The target was a DUF302 domain-containing protein from Acidiphilium acidophilum.

Target sequence: MNKFNRWAVAGIAVSGLTIGVASAGTIYEVAIPTPAAKVMPELKKALGQNHFKVFTKVDILKRVKAKVSALHITNFNTPGFSNVTAVIFCSPVYFNKLLDADSKAASVCPLSVTVYSLKGKTEIAYPERGPMIEGTSAHAVGLQIDKSVMAALDSIPGAKAAD

Starting minibinder sequence: SAFAELLNLLNRMYEKGKISPKTYAMMLFTALAAEAFRYGDDGDDEEDASDPAVFAMSSQDFAAALPQFRKENGDEEEVREFESLFRRMLQ

Predicted complex (target, then binder):
């Protein structure tokens, strides 16, 4: 039976043996009609205004290109992305609130968004955390985090909710 | 390699219109994180994708994206092949 990842709610498994819950996966997305170079400073500013701190960025496209070259793979970037970046962040305030509500919720942080660009336009995809911790004492805090991240994304100049 | 096979599968799904750019981008992140965690990454130290925390993060993102991926693709065997390749990358 192709059970859909019941363990995916935990999201903590290093081995990737996660089983998804049908209600666990909700992606919030905004589209901005400008290149990533203009979006990234505004994203960092917007997250900071909502009490999030960016810890690191992973240039996914650059790193996959390096692996592809070593493995003799061609044409891996079929969509033609000019940028694919993971931005990793959290908030000490929200982290403390999660721990106060449920010590098992510590795994909610860090958070990420995936930033990708096509044809001079940039989109940002946020995998929501509230649905992943439904049924825990931290669920309400998880929903607060999601609202704050979505508010940050919505505040980026030119951002519009994407379907 | 399993990474190469997974990338080829992801490209074919996109070419057939079976996944969105969003899904492609998120699954690219998860594939990179798993490969870097298992076999290391030759990138500079500031962007070390082999960090276990980066892999744990991408596993959360994979779990969040998987329902959308299954819905977009619609082919249960192809989705199972993708999941199988992902698991092989971790062995």
């Amino acid at each position: 039976m192709n059970k859909f990842n019941r363990w995916a709610v935990a999201g903590i498994a290093v081995s990737g043996l996660t089983i998804g819950v049908a209600s666990a996966g909700t992606i919030y997305e905004v589209a901005i009609p400008t290149p990533a170079a203009k979006v990234m400073p505004e994203l960092k500013k917007a997250l900071g205004q909502n009490h999030f701190k960016v810890f690191t960025k992973v240039d996914i496209l650059k790193r996959v290109k390096a692996k592809v070259s070593a493995l003799h793979i061609t044409n891996f970037n079929t969509p033609g992305f000019s940028n694919v970046t993971a931005v990793i962040f959290c908030s000490p305030v929200y982290f403390n609130k999660l721990l106060d509500a449920d010590s098992k919720a510590a795994s909610v942080c860090p958070l990420s968004v995936t930033v990708y660009s096509l044809k001079g336009k940039t989109e940002i995809a946020y995998p929501e955390r509230g649905p992943m911790i439904e049924g825990t004492s931290a669920h309400a805090v998880g929903l607060q985090i999601d609202k704050s991240v979505m508010a940050a994304l919505d505040s980026i100049p030119g951002a519009k909710a994407a379907d | 390699s399993a990474f190469a096979e997974l990338l080829n599968l992801l490209n074919r799904m996109y070419e057939k219109g079976k996944i969105s750019p969003k899904t492609y981008a998120m699954m690219l992140f998860t594939a990179l994180a798993a490969e870097a965690f298992r076999y290391g990454d030759d990138g500079d130290d500031e962007e070390d994708a082999s960090d276990p925390a980066v892999f744990a993060m991408s596993s959360q993102d994979f779990a969040a994206a998987l329902p959308q991926f299954r819905k977009e693709n619609g082919d249960e065997e192809e989705v199972r092949e993708f999941e199988s390749l992902f698991r092989r990358m971790l062995q």

All structures and outcomes below are computational predictions, and none was tested by experiment.

The first step, L66Q in binder helix 3, left predicted binding essentially unchanged. Neither leucine nor glutamine made steady contact with the target, which may explain why a polar replacement was tolerated. The starting design remained the parent, the best design so far and the basis for the next mutation.

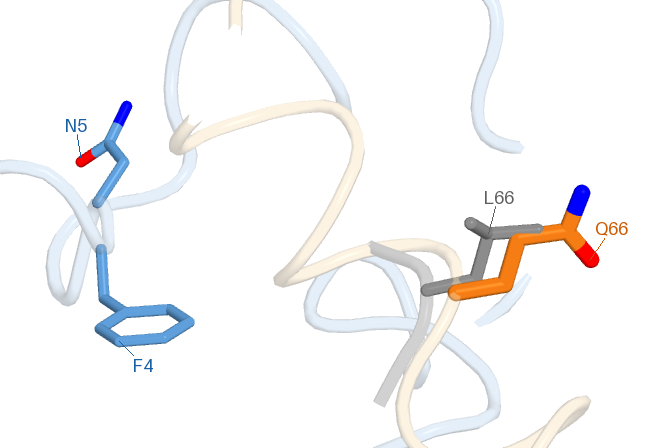
L66Q near target F4 and N5, with the old side chain gray, the new one orange and target residues blue. Each close-up shows one of several predicted models, with close polar atoms joined by dashes; the description keeps to bonds found in a majority of the models.

E47K+M57F+A64E greatly reduced predicted binding and was discarded. In the parent, loop residue E47 formed a salt bridge and a backbone hydrogen bond with target R63. On helix 3, M57 packed against target P110, L111 and S112, and A64 against target P127. The mutant could not be placed reliably on the target. Charge reversal beside an arginine, a rigid ring replacing flexible methionine, or a charge against proline could each have contributed.

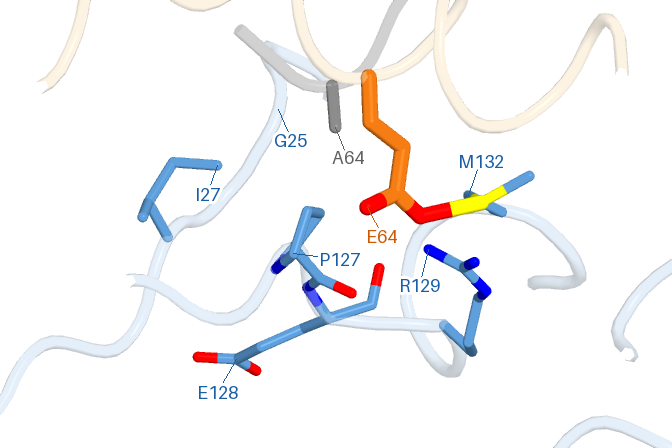
A64E with target G25, I27, P127, R129 and M132.

With P67A, predicted binding improved, giving a new parent. The helix 3 proline had only grazed target V21 and G25, whereas alanine packed against target A24. The binder shifted, bringing its L7 onto target V64 while losing contacts with target I27, S107 and P127. Alanine restores a backbone hydrogen-bond donor, so a more regular helix may have helped.

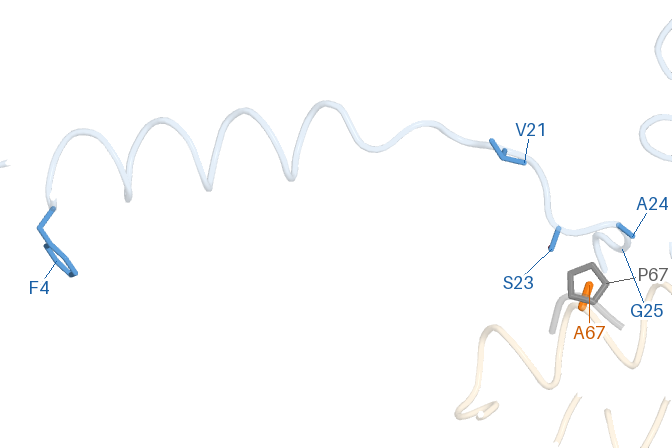
P67A with target V21, S23, A24 and G25.

Predicted binding fell with E15I+A64L+A67L, which was dropped. On helix 1, I15 packed against target T78 as the glutamate had. Binder L64 reached target M132 as well as P127, but L67 lost alanine's contact with target A24. The binder moved and gained contacts with target R63 and T56, to no net benefit. The larger leucines may have fitted poorly, though neither was tested alone.

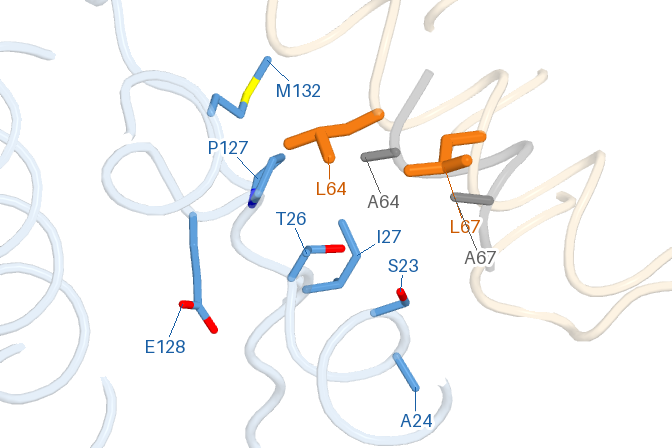
A64L and A67L with target A24, I27, P127 and M132.

V54A made no appreciable difference to predicted binding, and the parent was kept. This helix 3 position had no steady target contact with either side chain. A new contact elsewhere, between binder L90 and target V9, brought no evident gain.

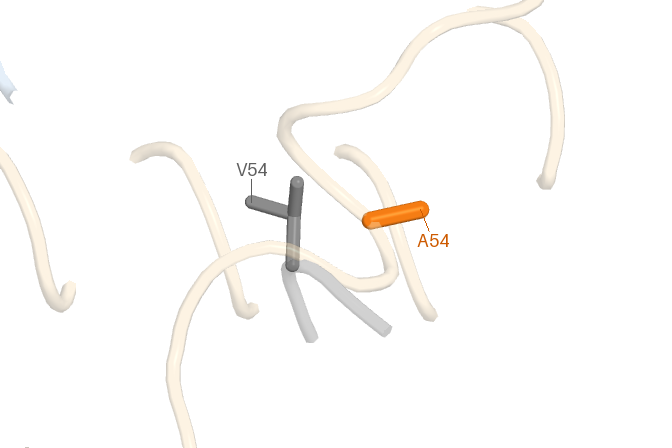
V54A, with the old binder overlaid on the new pose and no target residue near enough to draw.

L7M+N11D+A64K sharply reduced predicted binding and was rejected. No reliable binding position emerged. In the parent, L7 on helix 1 packed against target V64, while N11 hydrogen-bonded to target T78 and the backbone of target N75. Aspartate lacks asparagine's side-chain donor and might have broken that arrangement. Lysine also put a long, charged chain where binder A64 had met target P127.

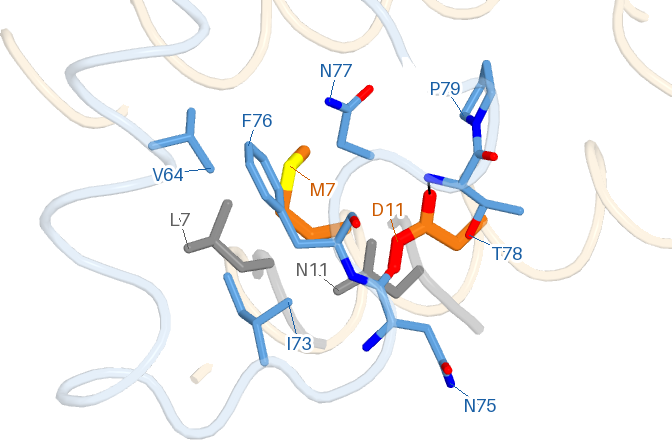
N11D and L7M with target V64, I73, N75 and T78.

F29Q+A49L greatly improved predicted binding and became the parent. On helix 2, F29 had packed against I60 and A86 of the target. Glutamine kept both contacts, packed against target T114, and hydrogen-bonded to target S112 and T114, plausibly satisfying strand hydroxyls that a phenyl ring could not. In the loop, L49 reached target V58, where alanine had made no steady contact. The binder also shifted, settling its V54 on target I88 and its D61 on target P127. The two mutations' contributions were not separated.

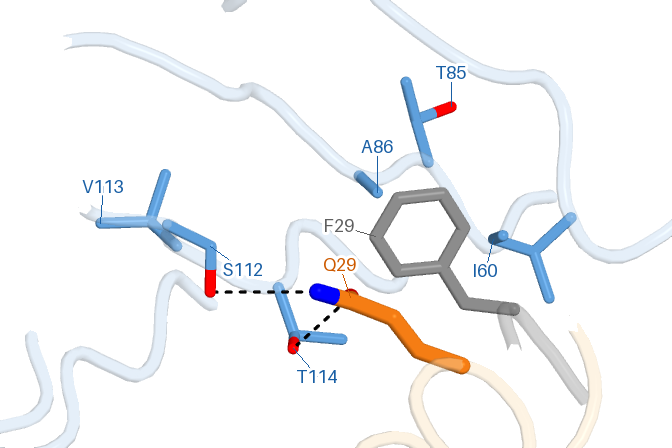
F29Q with target I60, A86, S112 and T114.

L7M alone left predicted binding about the same and was not retained. Leucine had packed against target V64 and I73, while methionine made no steady contact. That packing therefore seemed dispensable in this parent, which pointed to N11D or A64K as likelier causes of the earlier loss.

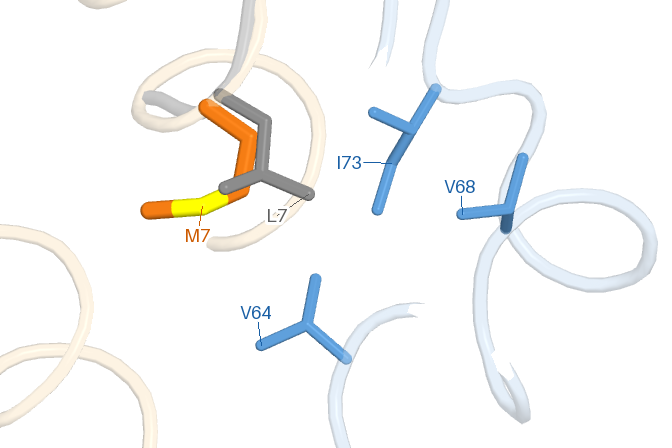
L7M with target V64, V68 and I73.

A large drop in predicted binding followed E15D+P52D+A64N, so the parent stood. Binder E15 had hydrogen-bonded to target N75, but the shorter aspartate only brushed it. Position 52 on helix 3 made no steady contact either way, and N64, like alanine, lay only loosely against target P127. The binder shifted, losing its E47 salt bridge to target R63 and helix 2 packing on target P127 and K67. Shorter reach at 15 and a polar amide beside a nonpolar patch were both possible causes.

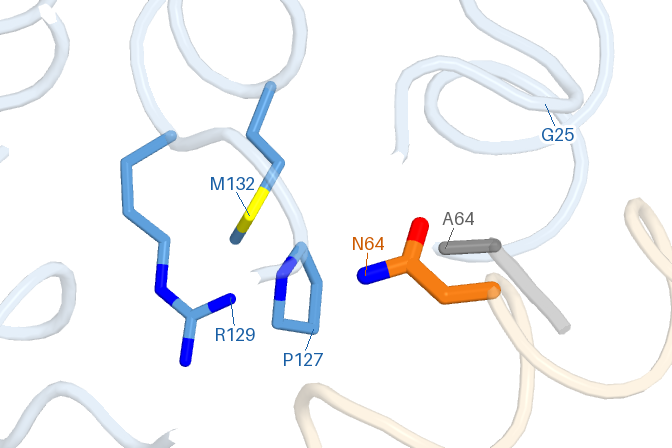
A64N with target G25, P127, R129 and M132.

F3L+A56R+A63E reduced predicted binding and was set aside. On helix 1, F3 had packed against target V64 and K67, whereas the smaller leucine met target L71 instead. On helix 3, R56 and E63 made only glancing contacts where the alanines had made no steady ones. As the binder shifted, it lost the packing of M26, L49 and V54 on target P127, V58 and I88, respectively. New contacts elsewhere apparently did not compensate.

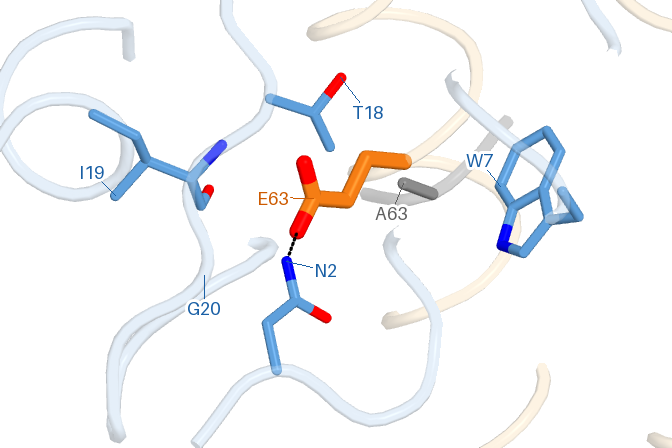
A63E with target T18, I19 and G20.

Predicted binding improved with D42K+A56R+A64V, and all three mutations were carried forward. Loop position 42 remained without steady contact, and R56 only skimmed target S107. The clearest change was at binder position 64, where alanine's faint contacts gave way to valine packing against target G25, I27 and P127. Binder K71 lost a hydrogen bond to the target G25 backbone. A compact hydrophobe plausibly filled this patch better, although the two charge changes could also have mattered.

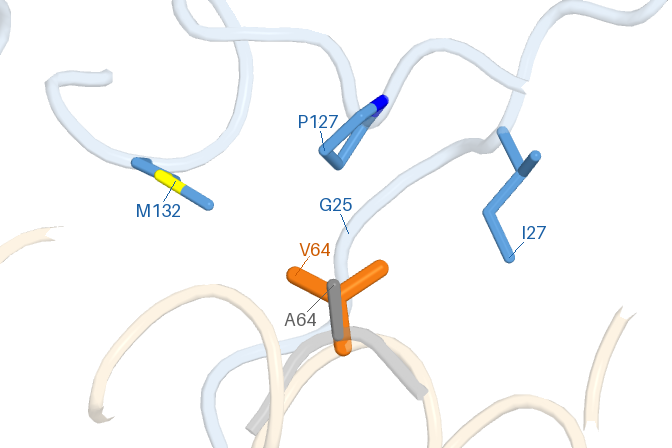
A64V with target G25, I27, P127 and M132.

Y14F+R87D left predicted binding essentially unchanged and was not adopted. On helix 1, phenylalanine packed against target T78 and P79 just as tyrosine had, suggesting that the hydroxyl added little. Position 87 on helix 4 had no steady target contact with either charge.

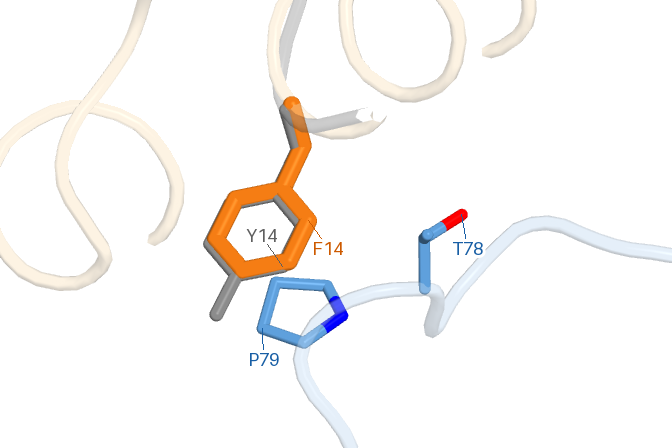
Y14F with target T78 and P79.

Y14F+G74D+R87D reduced predicted binding and was discarded. Comparison with the previous step implicated G74D, although this loop position made no steady target contact before or after. Binder F14 kept its packing, but the pose shifted, with L7 moving from target V64 to F76 and Q29 losing its packing on target T114. Glycine may have allowed a backbone turn that aspartate disfavored.

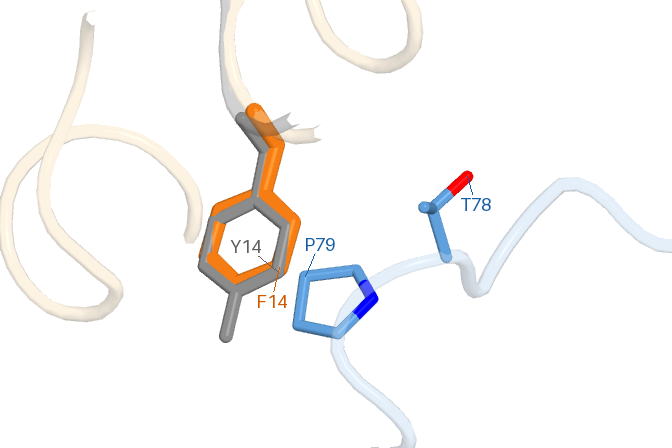
Y14F, from the variant also carrying G74D and R87D, beside target T78 and P79.

With F86M+L90H, predicted binding was greatly reduced, and the parent was retained. Neither helix 4 position held a steady target contact before or after, and binder A67 even gained packing on target A24. The contacts did not explain the loss. One possibility was that the original hydrophobic residues supported the binder's own fold.

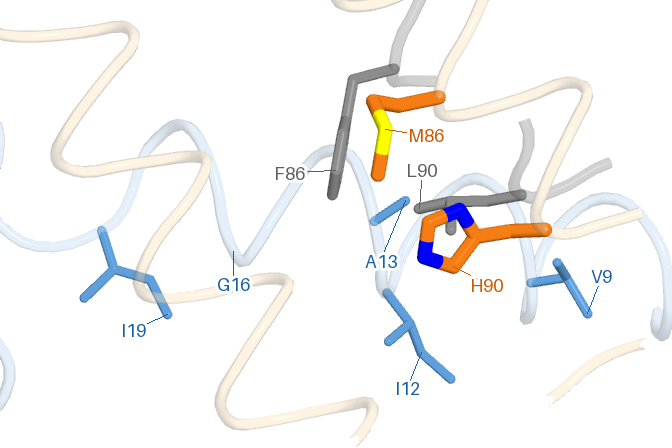
L90H and F86M with target V9, I12, A13, G16 and I19.

Y24W+Q29R+K71L also caused a large reduction in predicted binding and was rejected. On helix 2, W24 kept tyrosine's packing on target P79 and F81 and added target N77. Binder R29 still packed on target I60 and A86, but gave up glutamine's packing and hydrogen bond with target T114, bonding to target S112 instead. Position 71 on helix 3 stayed marginal. Binder P21, K22 and M57 lost contacts with target L118, A125 and L111, respectively, suggesting that the bulkier side chains kept the binder from seating closely.

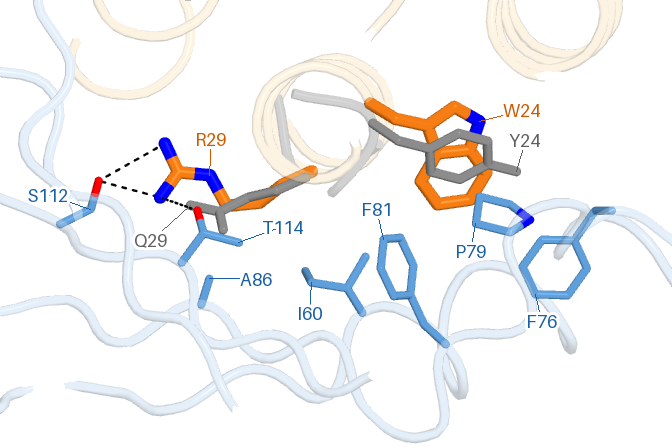
Q29R and Y24W with target I60, P79, F81, A86, S112 and T114.

On its own, R87D had no appreciable effect on predicted binding and was not kept. Neither side chain engaged the target steadily, consistent with the tolerance already seen alongside Y14F.

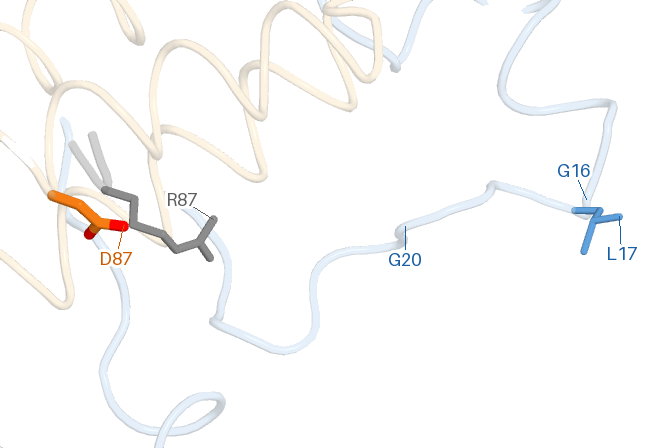
R87D with target G16, L17 and G20.

E35D+Y39N+D51P reduced predicted binding, leaving the parent in place. On helix 2, D35 formed a salt bridge with target K67, against which glutamate had packed, and N39 just grazed the same lysine. Loop position 51 made no steady contact. However, binder E47 and L49 both left target V58, with L49 moving to target F55 and P110, and E47 lost its backbone hydrogen bond to target R63. Proline may have reshaped the loop, at a cost the new salt bridge did not repay.

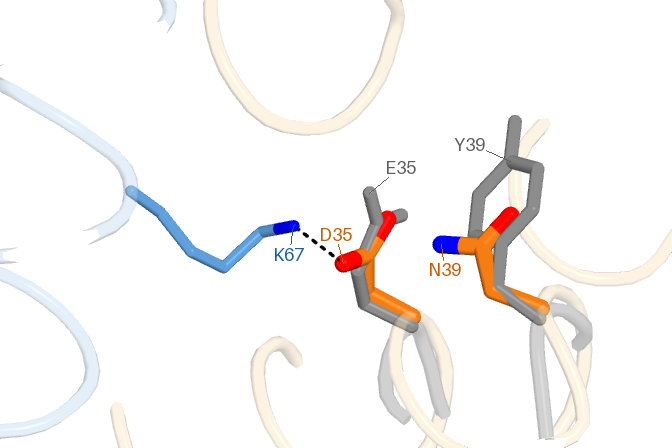
E35D and Y39N with target K67.

Predicted binding was reduced by F37M+L49Y+P52Q, which was not carried forward. Positions 37 on helix 2 and 52 on helix 3 made no steady target contact in either form. Binder Y49 packed against target F55 and P110 instead of leucine's partner, V58. The binder shifted, and its E47 again lost contacts with target V58 and R63, while its V54 left target I88. Tyrosine may have been too large for leucine's site, though the other mutations could have altered the fold.

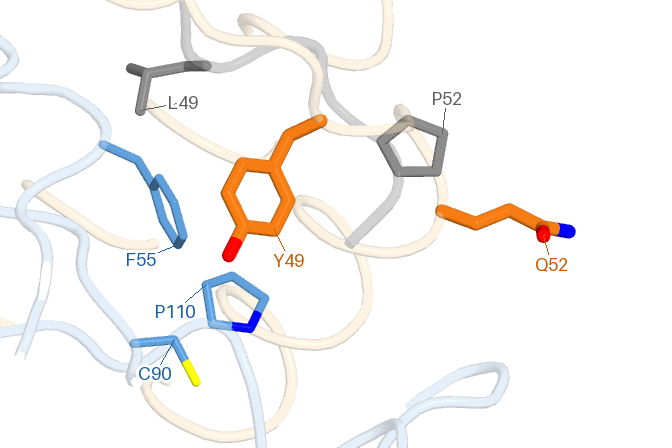
L49Y and P52Q with target F55, C90 and P110, the old binder overlaid on the new pose.

The best design overall carried F29Q+D42K+A49L+A56R+A64V+P67A. Its predicted binding was greatly improved over the start, and its interface was modelled with confidence.

Final sequence: SAFAELLNLLNRMYEKGKISPKTYAMMLQTALAAEAFRYGDKGDDEEDLSDPAVFRMSSQDFAVALAQFRKENGDEEEVREFESLFRRMLQ

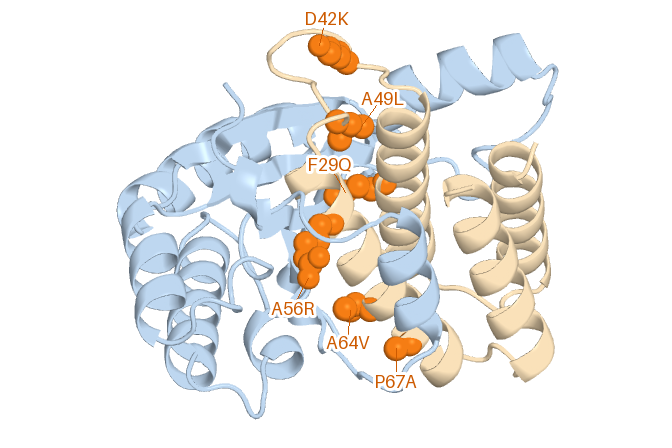
The final complex, with the target pale blue, the binder pale orange and side chains that differ from the start as orange spheres.

The predictions favored a broad nonpolar interface with a few well-placed polar groups. Binder F3, L28 and L32 covered the target helix bearing I60, V64 and K67. Binder P21, Y24 and A25 met target F81, and M57 lay against target I88 and P110 to S112. At binder position 14, either tyrosine or phenylalanine served against target T78 and P79. Polar contacts ran from binder N11 to target N75 and T78, K22 to target E29, D41 and E47 to target R63, and D61 to target S112 and R129.

The improved designs pointed to glutamine at binder position 29 to hydrogen-bond with target T114, leucine at 49 against target V58, a compact hydrophobe such as valine at 64 against target G25, I27 and P127, and alanine in place of proline at 67. Only P67A was isolated, so the other preferences remained inferences.

With the same caution about combined mutations, the predictions disfavored charged, polar or larger residues at binder position 64, arginine at 29, and changes that pulled the loop around 47 to 49 away from target V58 and R63. They also favored keeping binder G74 and the F86 and L90 pair, even though these made no steady contact with the target.